The target was an MmcQ/YjbR family DNA-binding protein from an Acidimicrobiia bacterium: MTIESRRQRLIELAESLPEVTVEPGGDDNDHLGLSVRDRRFGWYLEDHHDDGVIALTCKAPPGVNTELADADPDRFFIPSYTGPRGWIGVRLDLNEVDWDHIDHLLEDAYRLTAPKSLVTQMEDNRPLP

The starting binder was a nanobody (VHH): QVQLVESGGGLVQAGGSLRLSCAASERTKPSLYMGWFRQAPGKEREFVAAISWTGGLIDYADSVKGRFTISRDNNKNTISLQMNSLKPEDTAVYYCAAQYYFLGLVLESRVVHWGQGTQVTVSS

Folding the sequences together gives this model.
Amino acid sequence: MTIESRRQRLIELAESLPEVTVEPGGDDNDHLGLSVRDRRFGWYLEDHHDDGVIALTCKAPPGVNTELADADPDRFFIPSYTGPRGWIGVRLDLNEVDWDHIDHLLEDAYRLTAPKSLVTQMEDNRPLP
Amino acid sequence: QVQLVESGGGLVQAGGSLRLSCAASERTKPSLYMGWFRQAPGKEREFVAAISWTGGLIDYADSVKGRFTISRDNNKNTISLQMNSLKPEDTAVYYCAAQYYFLGLVLESRVVHWGQGTQVTVSS
Repeated sequence: MTIESRRQRLIELAESLPEVTVEPGGDDNDHLGLSVRDRRFGWYLEDHHDDGVIALTCKAPPGVNTELADADPDRFFIPSYTGPRGWIGVRLDLNEVDWDHIDHLLEDAYRLTAPKSLVTQMEDNRPLP
Repeated sequence: QVQLVESGGGLVQAGGSLRLSCAASERTKPSLYMGWFRQAPGKEREFVAAISWTGGLIDYADSVKGRFTISRDNNKNTISLQMNSLKPEDTAVYYCAAQYYFLGLVLESRVVHWGQGTQVTVSS
């Protein structure tokens, strides 16, 4: 999959959540900010430097960021600025990306951020397995 | 395709103990909680216990807390449930499950892999 198709897949997952906005941001507008009701819950990062790292960072439940980074440090990392506040980073530039897990990470970040009424709306719209 | 296979079920008298095991057919993703649900006849399936890859996050249903202990051996791709002080109310089919992390909660709708189930019967 190309970088653009991974960006598109992330945007589609984020925009499936009620009232999520996806906006350019960061120093060089090389990030996408994920927000609901003007509260940021995630960032899509596209590093245009030589490394070419692509990642999602987002809010996580207490202890989950540390657990994931310890369990799979090649895929998950603690973001330098947001990590102390409980955010998790997940690489999107690896050969295989677990998009089902990305969807669940975004859902959890949304639940931690969005008003209760929107969370209820999201739950009513999500199909059961 | 990951397959989960439970073992260790059976018939035991009240107050007794059993140890359930769940083997995965291949190494599961470190991003998954592994755990146990159970379903008694005529009841909805309910959460029992879950453990994270490193063991840093462990959760139990209130009804089993202090009596059941979950453990995980990633080298053998197994999880275990030590069930002590068993009661007739613990009688159920026990299912091994893998799910994504979720807000300190374990939800059946988040389970991505189910086992076939193993019967536990606790006689009075």

The site was largely helical and included target residues Pro61 to Phe76 and Asp98 to Leu112. The binder's CDR2 gathered around target Glu67, CDR1 lay near target Ala71, Phe76 and Asp98, and CDR3 reached from target Val64 to the helix bearing His104, Asp108 and Arg111. Numbering runs sequentially along each chain and follows no antibody scheme. All structures and binding outcomes here are predictions, with no measured affinities behind them. Each mutant was made from and compared with the best design up to that point, called the working design.

The first mutant was W53R + L105R. Binder Trp53 lay against target Ala71 and made a backbone hydrogen bond to Glu67, while binder Leu105 had no persistent contact. The result was a large predicted loss. The mutant could not be placed reliably on the target, so the cause remained uncertain, although a charged arginine may be a poor partner for the alanine's methyl group.

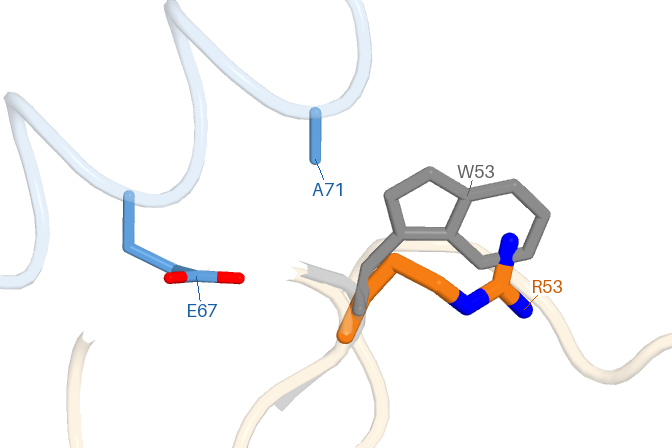
W53R near target Glu67 and Ala71, with the old side chain in gray, the new one in orange and target residues in blue. Only one of the repeated predictions is pictured each time, with dashes for its possible hydrogen bonds; only those that persist from model to model count as bonds in the text.

S52N + G56R altered binder Ser52, which hydrogen-bonded to target Glu67, and binder Gly56, which only grazed it. Predicted binding was much weaker, and no dependable model of the complex emerged. Removing the serine hydroxyl may have disrupted the bonding around the glutamate, but the replacements could not be judged separately.

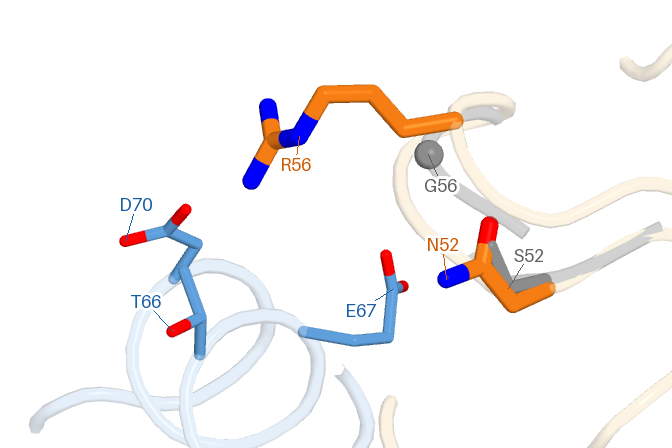
S52N + G56R laid onto the earlier design's pose, with target Thr66, Glu67 and Asp70.

In S31G + F102V, the binder exchanged a serine resting on target Phe76 and a phenylalanine lying against target Asp108 and Arg111. The pair was predicted to be neutral and was not retained. Binder Gly31 merely brushed target Leu68, Ala71 and His101, as binder Val102 did target Pro61 and Asp108. Neither original side chain therefore seemed essential, unless opposing effects had cancelled.

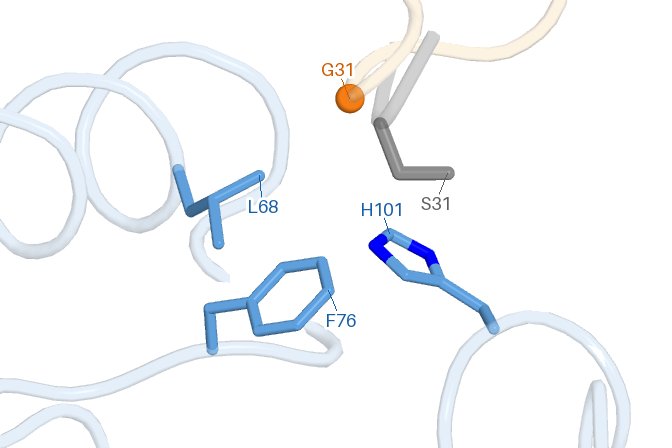
S31G with target Leu68, Phe76 and His101.

T54N concerned binder Thr54, which hydrogen-bonded to target Glu67 through both backbone and side chain and also touched Asp70 and Ala71. This mutant was predicted to bind far worse. Its position on the target was unresolved, but the single replacement suggested that the short, branched threonine presented its hydroxyl in a geometry that an amide could not reproduce.

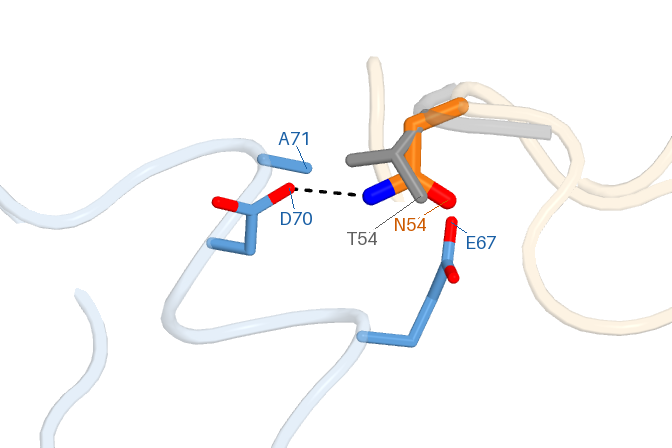
T54N beside target Glu67, Asp70 and Ala71.

S31R + Y101D put charges in place of binder Ser31, next to target Phe76, and binder Tyr101, which covered target Val64, Glu67 and Leu68. The combination was predicted to be deleterious. No trustworthy contacts could be assigned. Arginine may have been too bulky, or aspartate ill suited to a hydrophobic patch bordered by a glutamate.

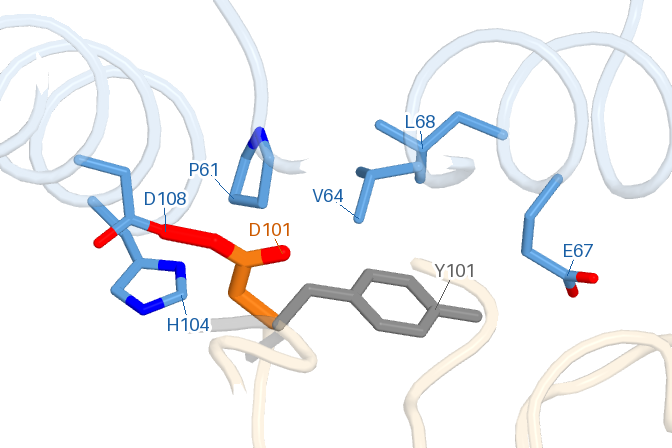
Y101D among target Pro61, Val64, Glu67, Leu68, His104 and Asp108.

Y100N + F102Q replaced aromatic rings in CDR3 with amides. Binder Tyr100 hydrogen-bonded to target Asp98 and lay along Asp100, His101 and His104, while binder Phe102 met target Asp108 and Arg111. A much weaker binder was expected, and its placement was uncertain. Since valine had apparently been tolerated at position 102, losing the tyrosine was the likelier cause.

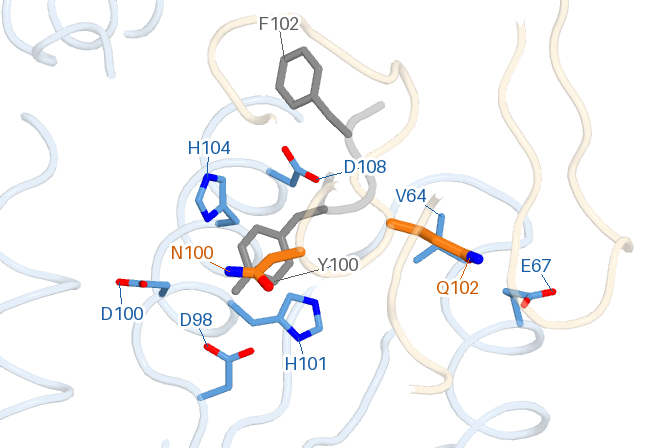
Y100N + F102Q laid onto the earlier design's pose, with target residues including Asp98, His101, His104 and Asp108.

S31L placed a hydrophobic side chain where binder Ser31 touched target Phe76. Predicted binding was weaker. Leucine kept that contact and also reached target Leu68 and His101, so the contacts alone did not explain the loss. A preference for small residues would fit this result and the paired glycine and arginine replacements.

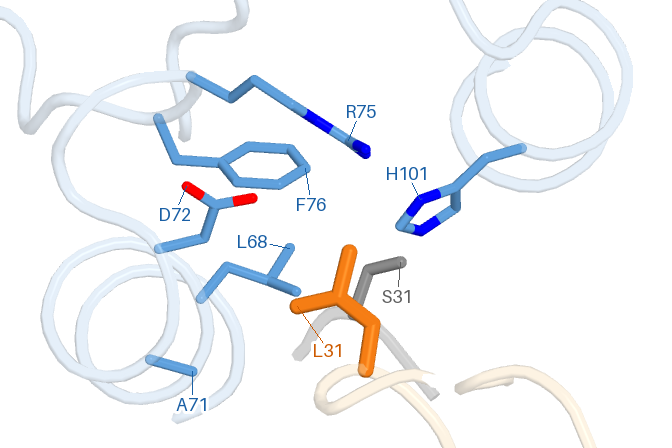
S31L with target Leu68, Ala71, Asp72, Arg75, Phe76 and His101.

G56R + F102G added a side chain at binder Gly56, on the fringe of target Glu67, and removed the ring that lay against target Asp108 and Arg111. This brought a predicted gain, and the mutant became the working design. Binder Arg56 formed salt bridges with target Glu67 and Asp70, whereas binder Gly102 hardly met the surface. The binder's Lys29, Pro30 and Ser31 lost their respective contacts with target Asp98, Asp72 and Phe76. Charge pairing was a plausible source of the gain, though neither replacement was isolated, and the result cast suspicion on S52N in the earlier pairing with G56R.

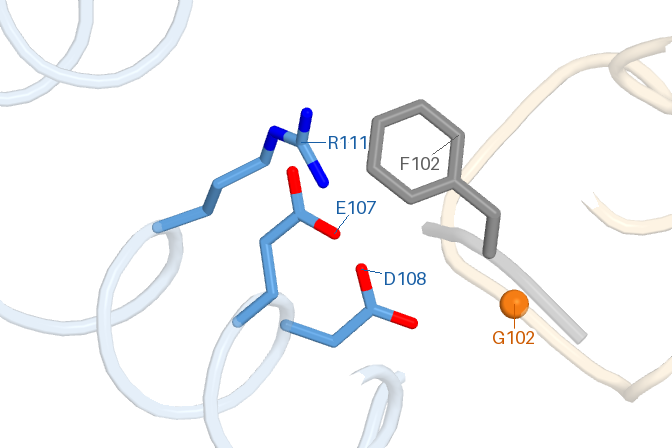
F102G near target Glu107, Asp108 and Arg111.

L57V shortened binder Leu57, which spanned target Gly63, Val64 and Glu67. A large predicted loss followed. Valine retained only the glutamate contact, suggesting that hydrophobic character was insufficient without the length to reach the neighbouring nonpolar surface.

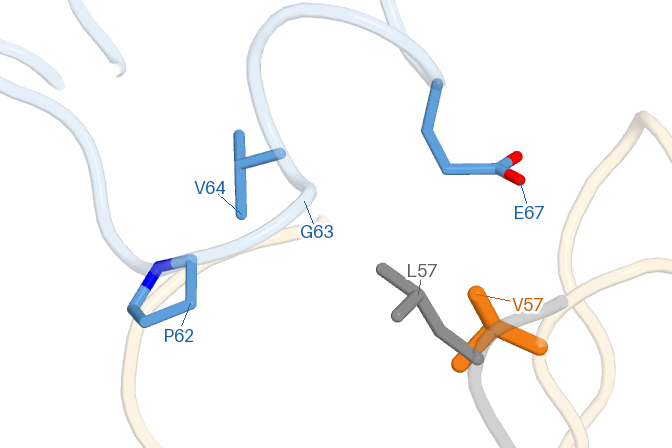
L57V with target Pro62, Gly63, Val64 and Glu67.

Q99F changed binder Gln99, a CDR3 residue with no lasting target contact. The mutant was predicted to bind better and was adopted as the working design. Phenylalanine made no steady contact either, but the lost CDR1 contacts returned, including the salt bridge from binder Lys29 to target Asp98. Meanwhile binder Tyr100 no longer rested on target Asp98 and Asp100, and binder Tyr101 left target Glu67. The effect was presumably indirect, perhaps through packing within the nanobody that repositioned its loops.

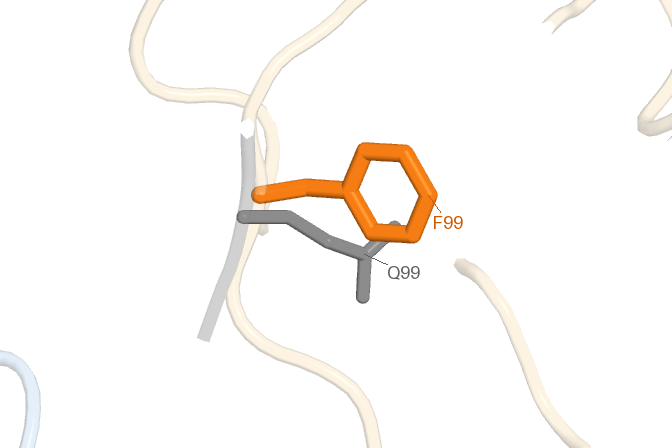
Q99F, with no target residue close enough to be drawn.

Y101P replaced binder Tyr101, which by then had no stable contact with the target. Predicted binding was essentially unchanged, and the working design stood. Proline skimmed target His101 and Asp108, and binder Tyr100 settled back against target Asp98 and Asp100. The ring at binder position 101 appeared dispensable in this background.

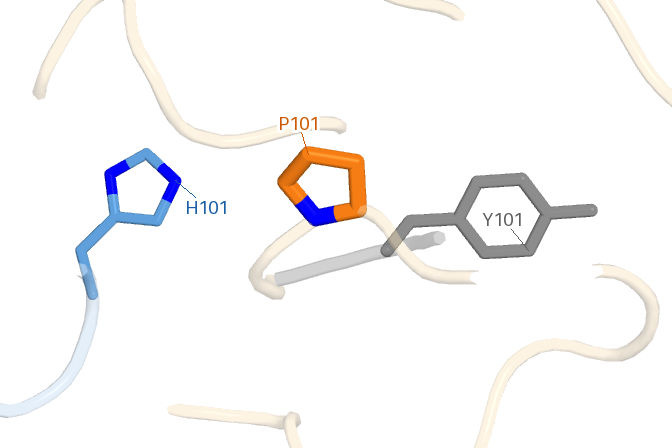
Y101P beside target His101.

P30R + T54N changed binder Pro30, which touched target Ala71 and Asp72, together with the threonine bonded to target Glu67. The pair was predicted to be strongly deleterious. Binder Arg30 kept only target Ala71, and binder Ser31 parted from target Phe76. Binder Asn54 still hydrogen-bonded to the glutamate but lacked the backbone bond and the close packing of threonine. Given its earlier result alone, T54N could have accounted for much of the loss.

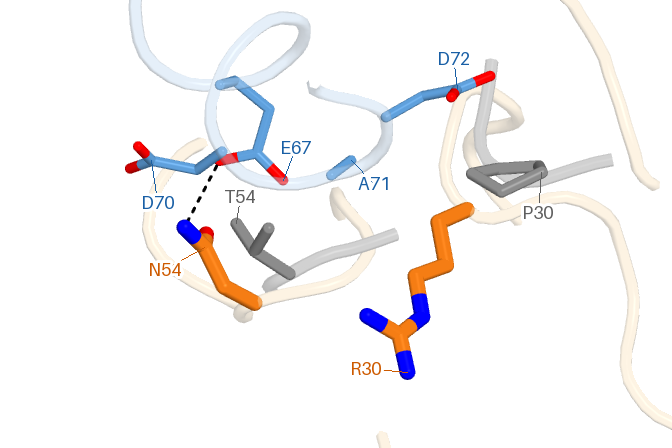
P30R + T54N with target Glu67, Asp70, Ala71 and Asp72.

Y33F + Y101P removed the hydroxyl of binder Tyr33, in marginal contact with target Val64, and again put proline in place of the disengaged binder Tyr101. Expected to be a stronger binder, this mutant became the working design. Binder Phe33 lay against target Glu67 and binder Pro101 against target Val64. Binder Tyr100 regained its packing with target Asp98 and Asp100, while binder Pro30 left target Asp72. Because Y101P alone had been predicted to be neutral, the gain seemed to require Y33F, by itself or with the proline. Without its hydroxyl, the ring may have fitted more closely against the helix.

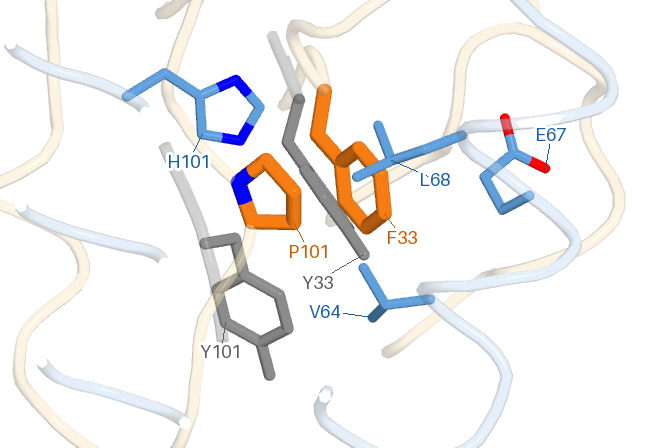
Y33F + Y101P with target Val64, Glu67, Leu68 and His101.

S52R + L57H replaced the binder serine that hydrogen-bonded to target Glu67 and the leucine covering target Val64 and Glu67. Predicted binding was far weaker. Binder Arg52 bonded to the glutamate's backbone instead, and binder His57 did not reach the valine. Binder Pro30 recovered target Asp72, but the binder's Phe33 and Trp53 both lost their hold on target Glu67, the latter also leaving Ala71. The long arginine may have crowded this cluster, while histidine may have been a poor substitute for leucine's nonpolar tip.

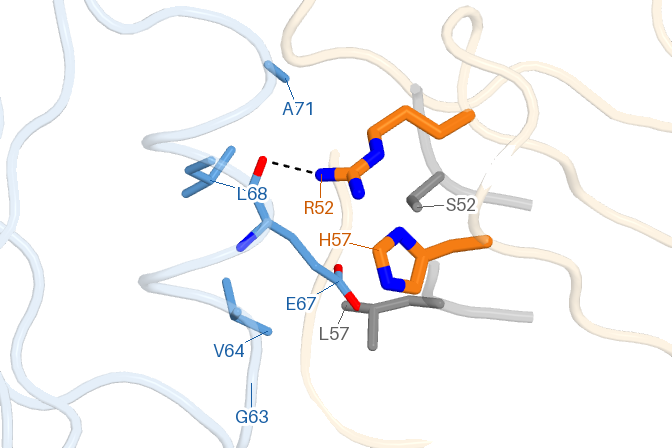
S52R + L57H among target Gly63, Val64, Glu67, Leu68 and Ala71.

L103N + R110N involved binder Leu103, nestled among target Pro61, Asp108, Arg111 and Leu112, and binder Arg110, which hydrogen-bonded to target His104 and formed salt bridges with Glu107 and Asp108, close to the like-charged Arg111. The predicted loss was large. Binder Asn103 retained only target Pro61, and binder Asn110 scarcely reached target His104 and Arg126. A new hydrogen bond from binder Ser109 to target Arg126 apparently could not offset the combined loss of hydrophobic packing and charge pairing.

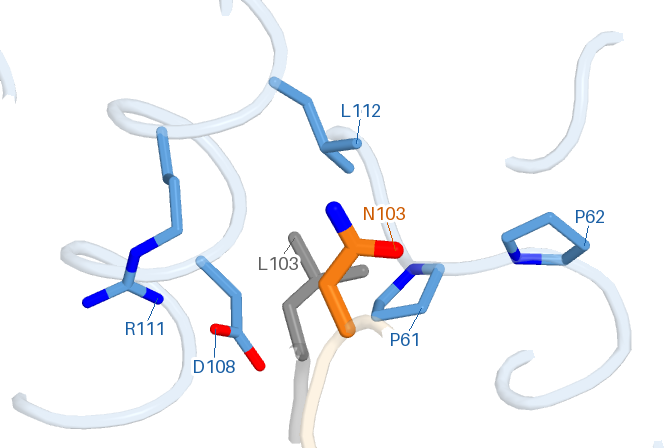
L103N with target Pro61, Pro62, Asp108, Arg111 and Leu112.

Y100E introduced an acid at binder Tyr100, which hydrogen-bonded to target Asp98 and contacted Asp100, His101 and His104. The mutant was predicted to bind much worse. Glutamate touched target His101 and hydrogen-bonded to His104, but brought its negative charge close to Asp98. Repulsion and the loss of the broad ring probably both contributed, the latter consistent with the earlier mutant containing Y100N.

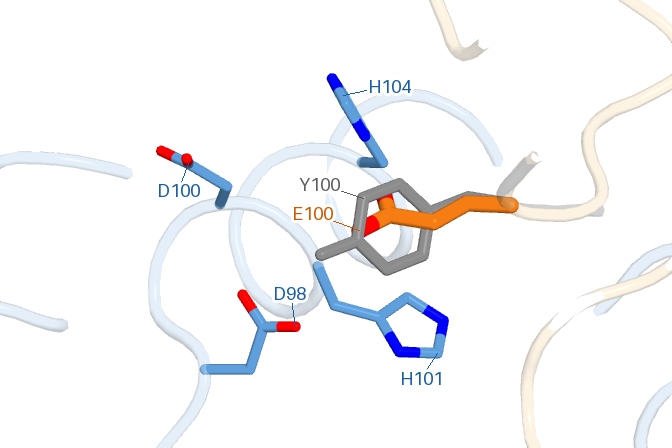
Y100E near target Asp98, Asp100, His101 and His104.

P30L + F33P altered binder Pro30, against target Ala71, and binder Phe33, against target Glu67. A weaker binder was expected. Neither new residue kept a steady contact. Binder Ser31 moved from target Phe76 to Ala71, and binder Arg56 bonded to the backbone of target Thr66. Binder Lys29 also lost its salt bridge, and Thr54 its contact with target Ala71. Relocating a proline may have reshaped CDR1, in addition to removing the aromatic ring.

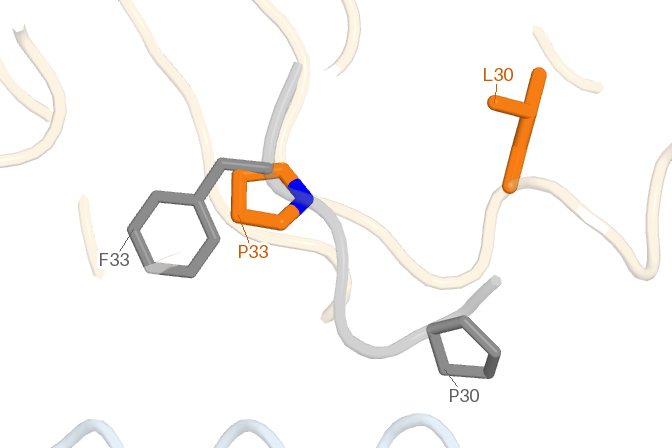
P30L + F33P with the old binder laid onto the new pose and no target residue close enough to be drawn.

The best design overall carried Y33F + G56R + Q99F + Y101P + F102G. It was predicted to bind far better than the starting nanobody, and its interface was modelled with confidence.

Its sequence was: QVQLVESGGGLVQAGGSLRLSCAASERTKPSLFMGWFRQAPGKEREFVAAISWTGRLIDYADSVKGRFTISRDNNKNTISLQMNSLKPEDTAVYYCAAFYPGLGLVLESRVVHWGQGTQVTVSS

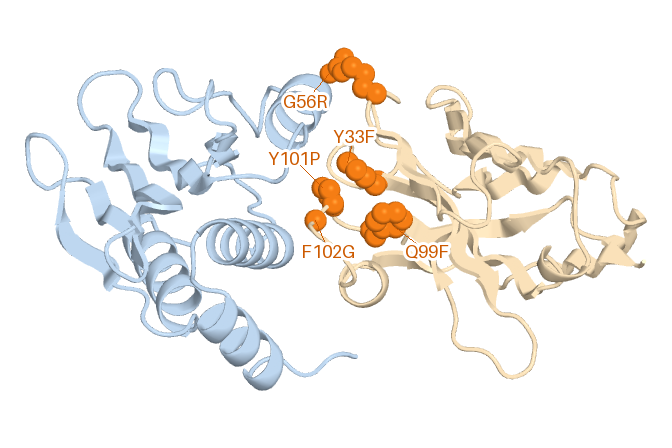
The whole final complex, with the target in pale blue, the binder in pale orange and side chains that differ from the start as orange spheres.

Taken together, the predictions favored a binder that closely surrounded target Glu67. This meant small hydroxyl side chains at binder positions 52 and 54, the backbone bond from Trp53, a phenylalanine at 33, and a leucine at 57 long enough to reach target Val64. Binder Arg56 complemented the acidic edge of this patch, ending in a salt bridge with target Asp70. Across the site, the favored binder residues were Tyr100 against target Asp98 and the nearby histidines, hydrophobic Leu103 between target Pro61 and Leu112, and positive Arg110 opposite target Glu107 and Asp108. Support was most direct for the binder's Thr54, Leu57 and Tyr100, since the others were changed only in pairs.

Around these contacts, the predictions favored a small residue at binder position 31 and phenylalanine at 99, and they accommodated proline at 101 and glycine at 102. They argued against asparagine at 54, a shorter side chain at 57 and an acid at 100. With less certainty, they also disfavored larger residues at 52, arginine at 53, proline at 33, and short polar replacements for binder Leu103 and Arg110.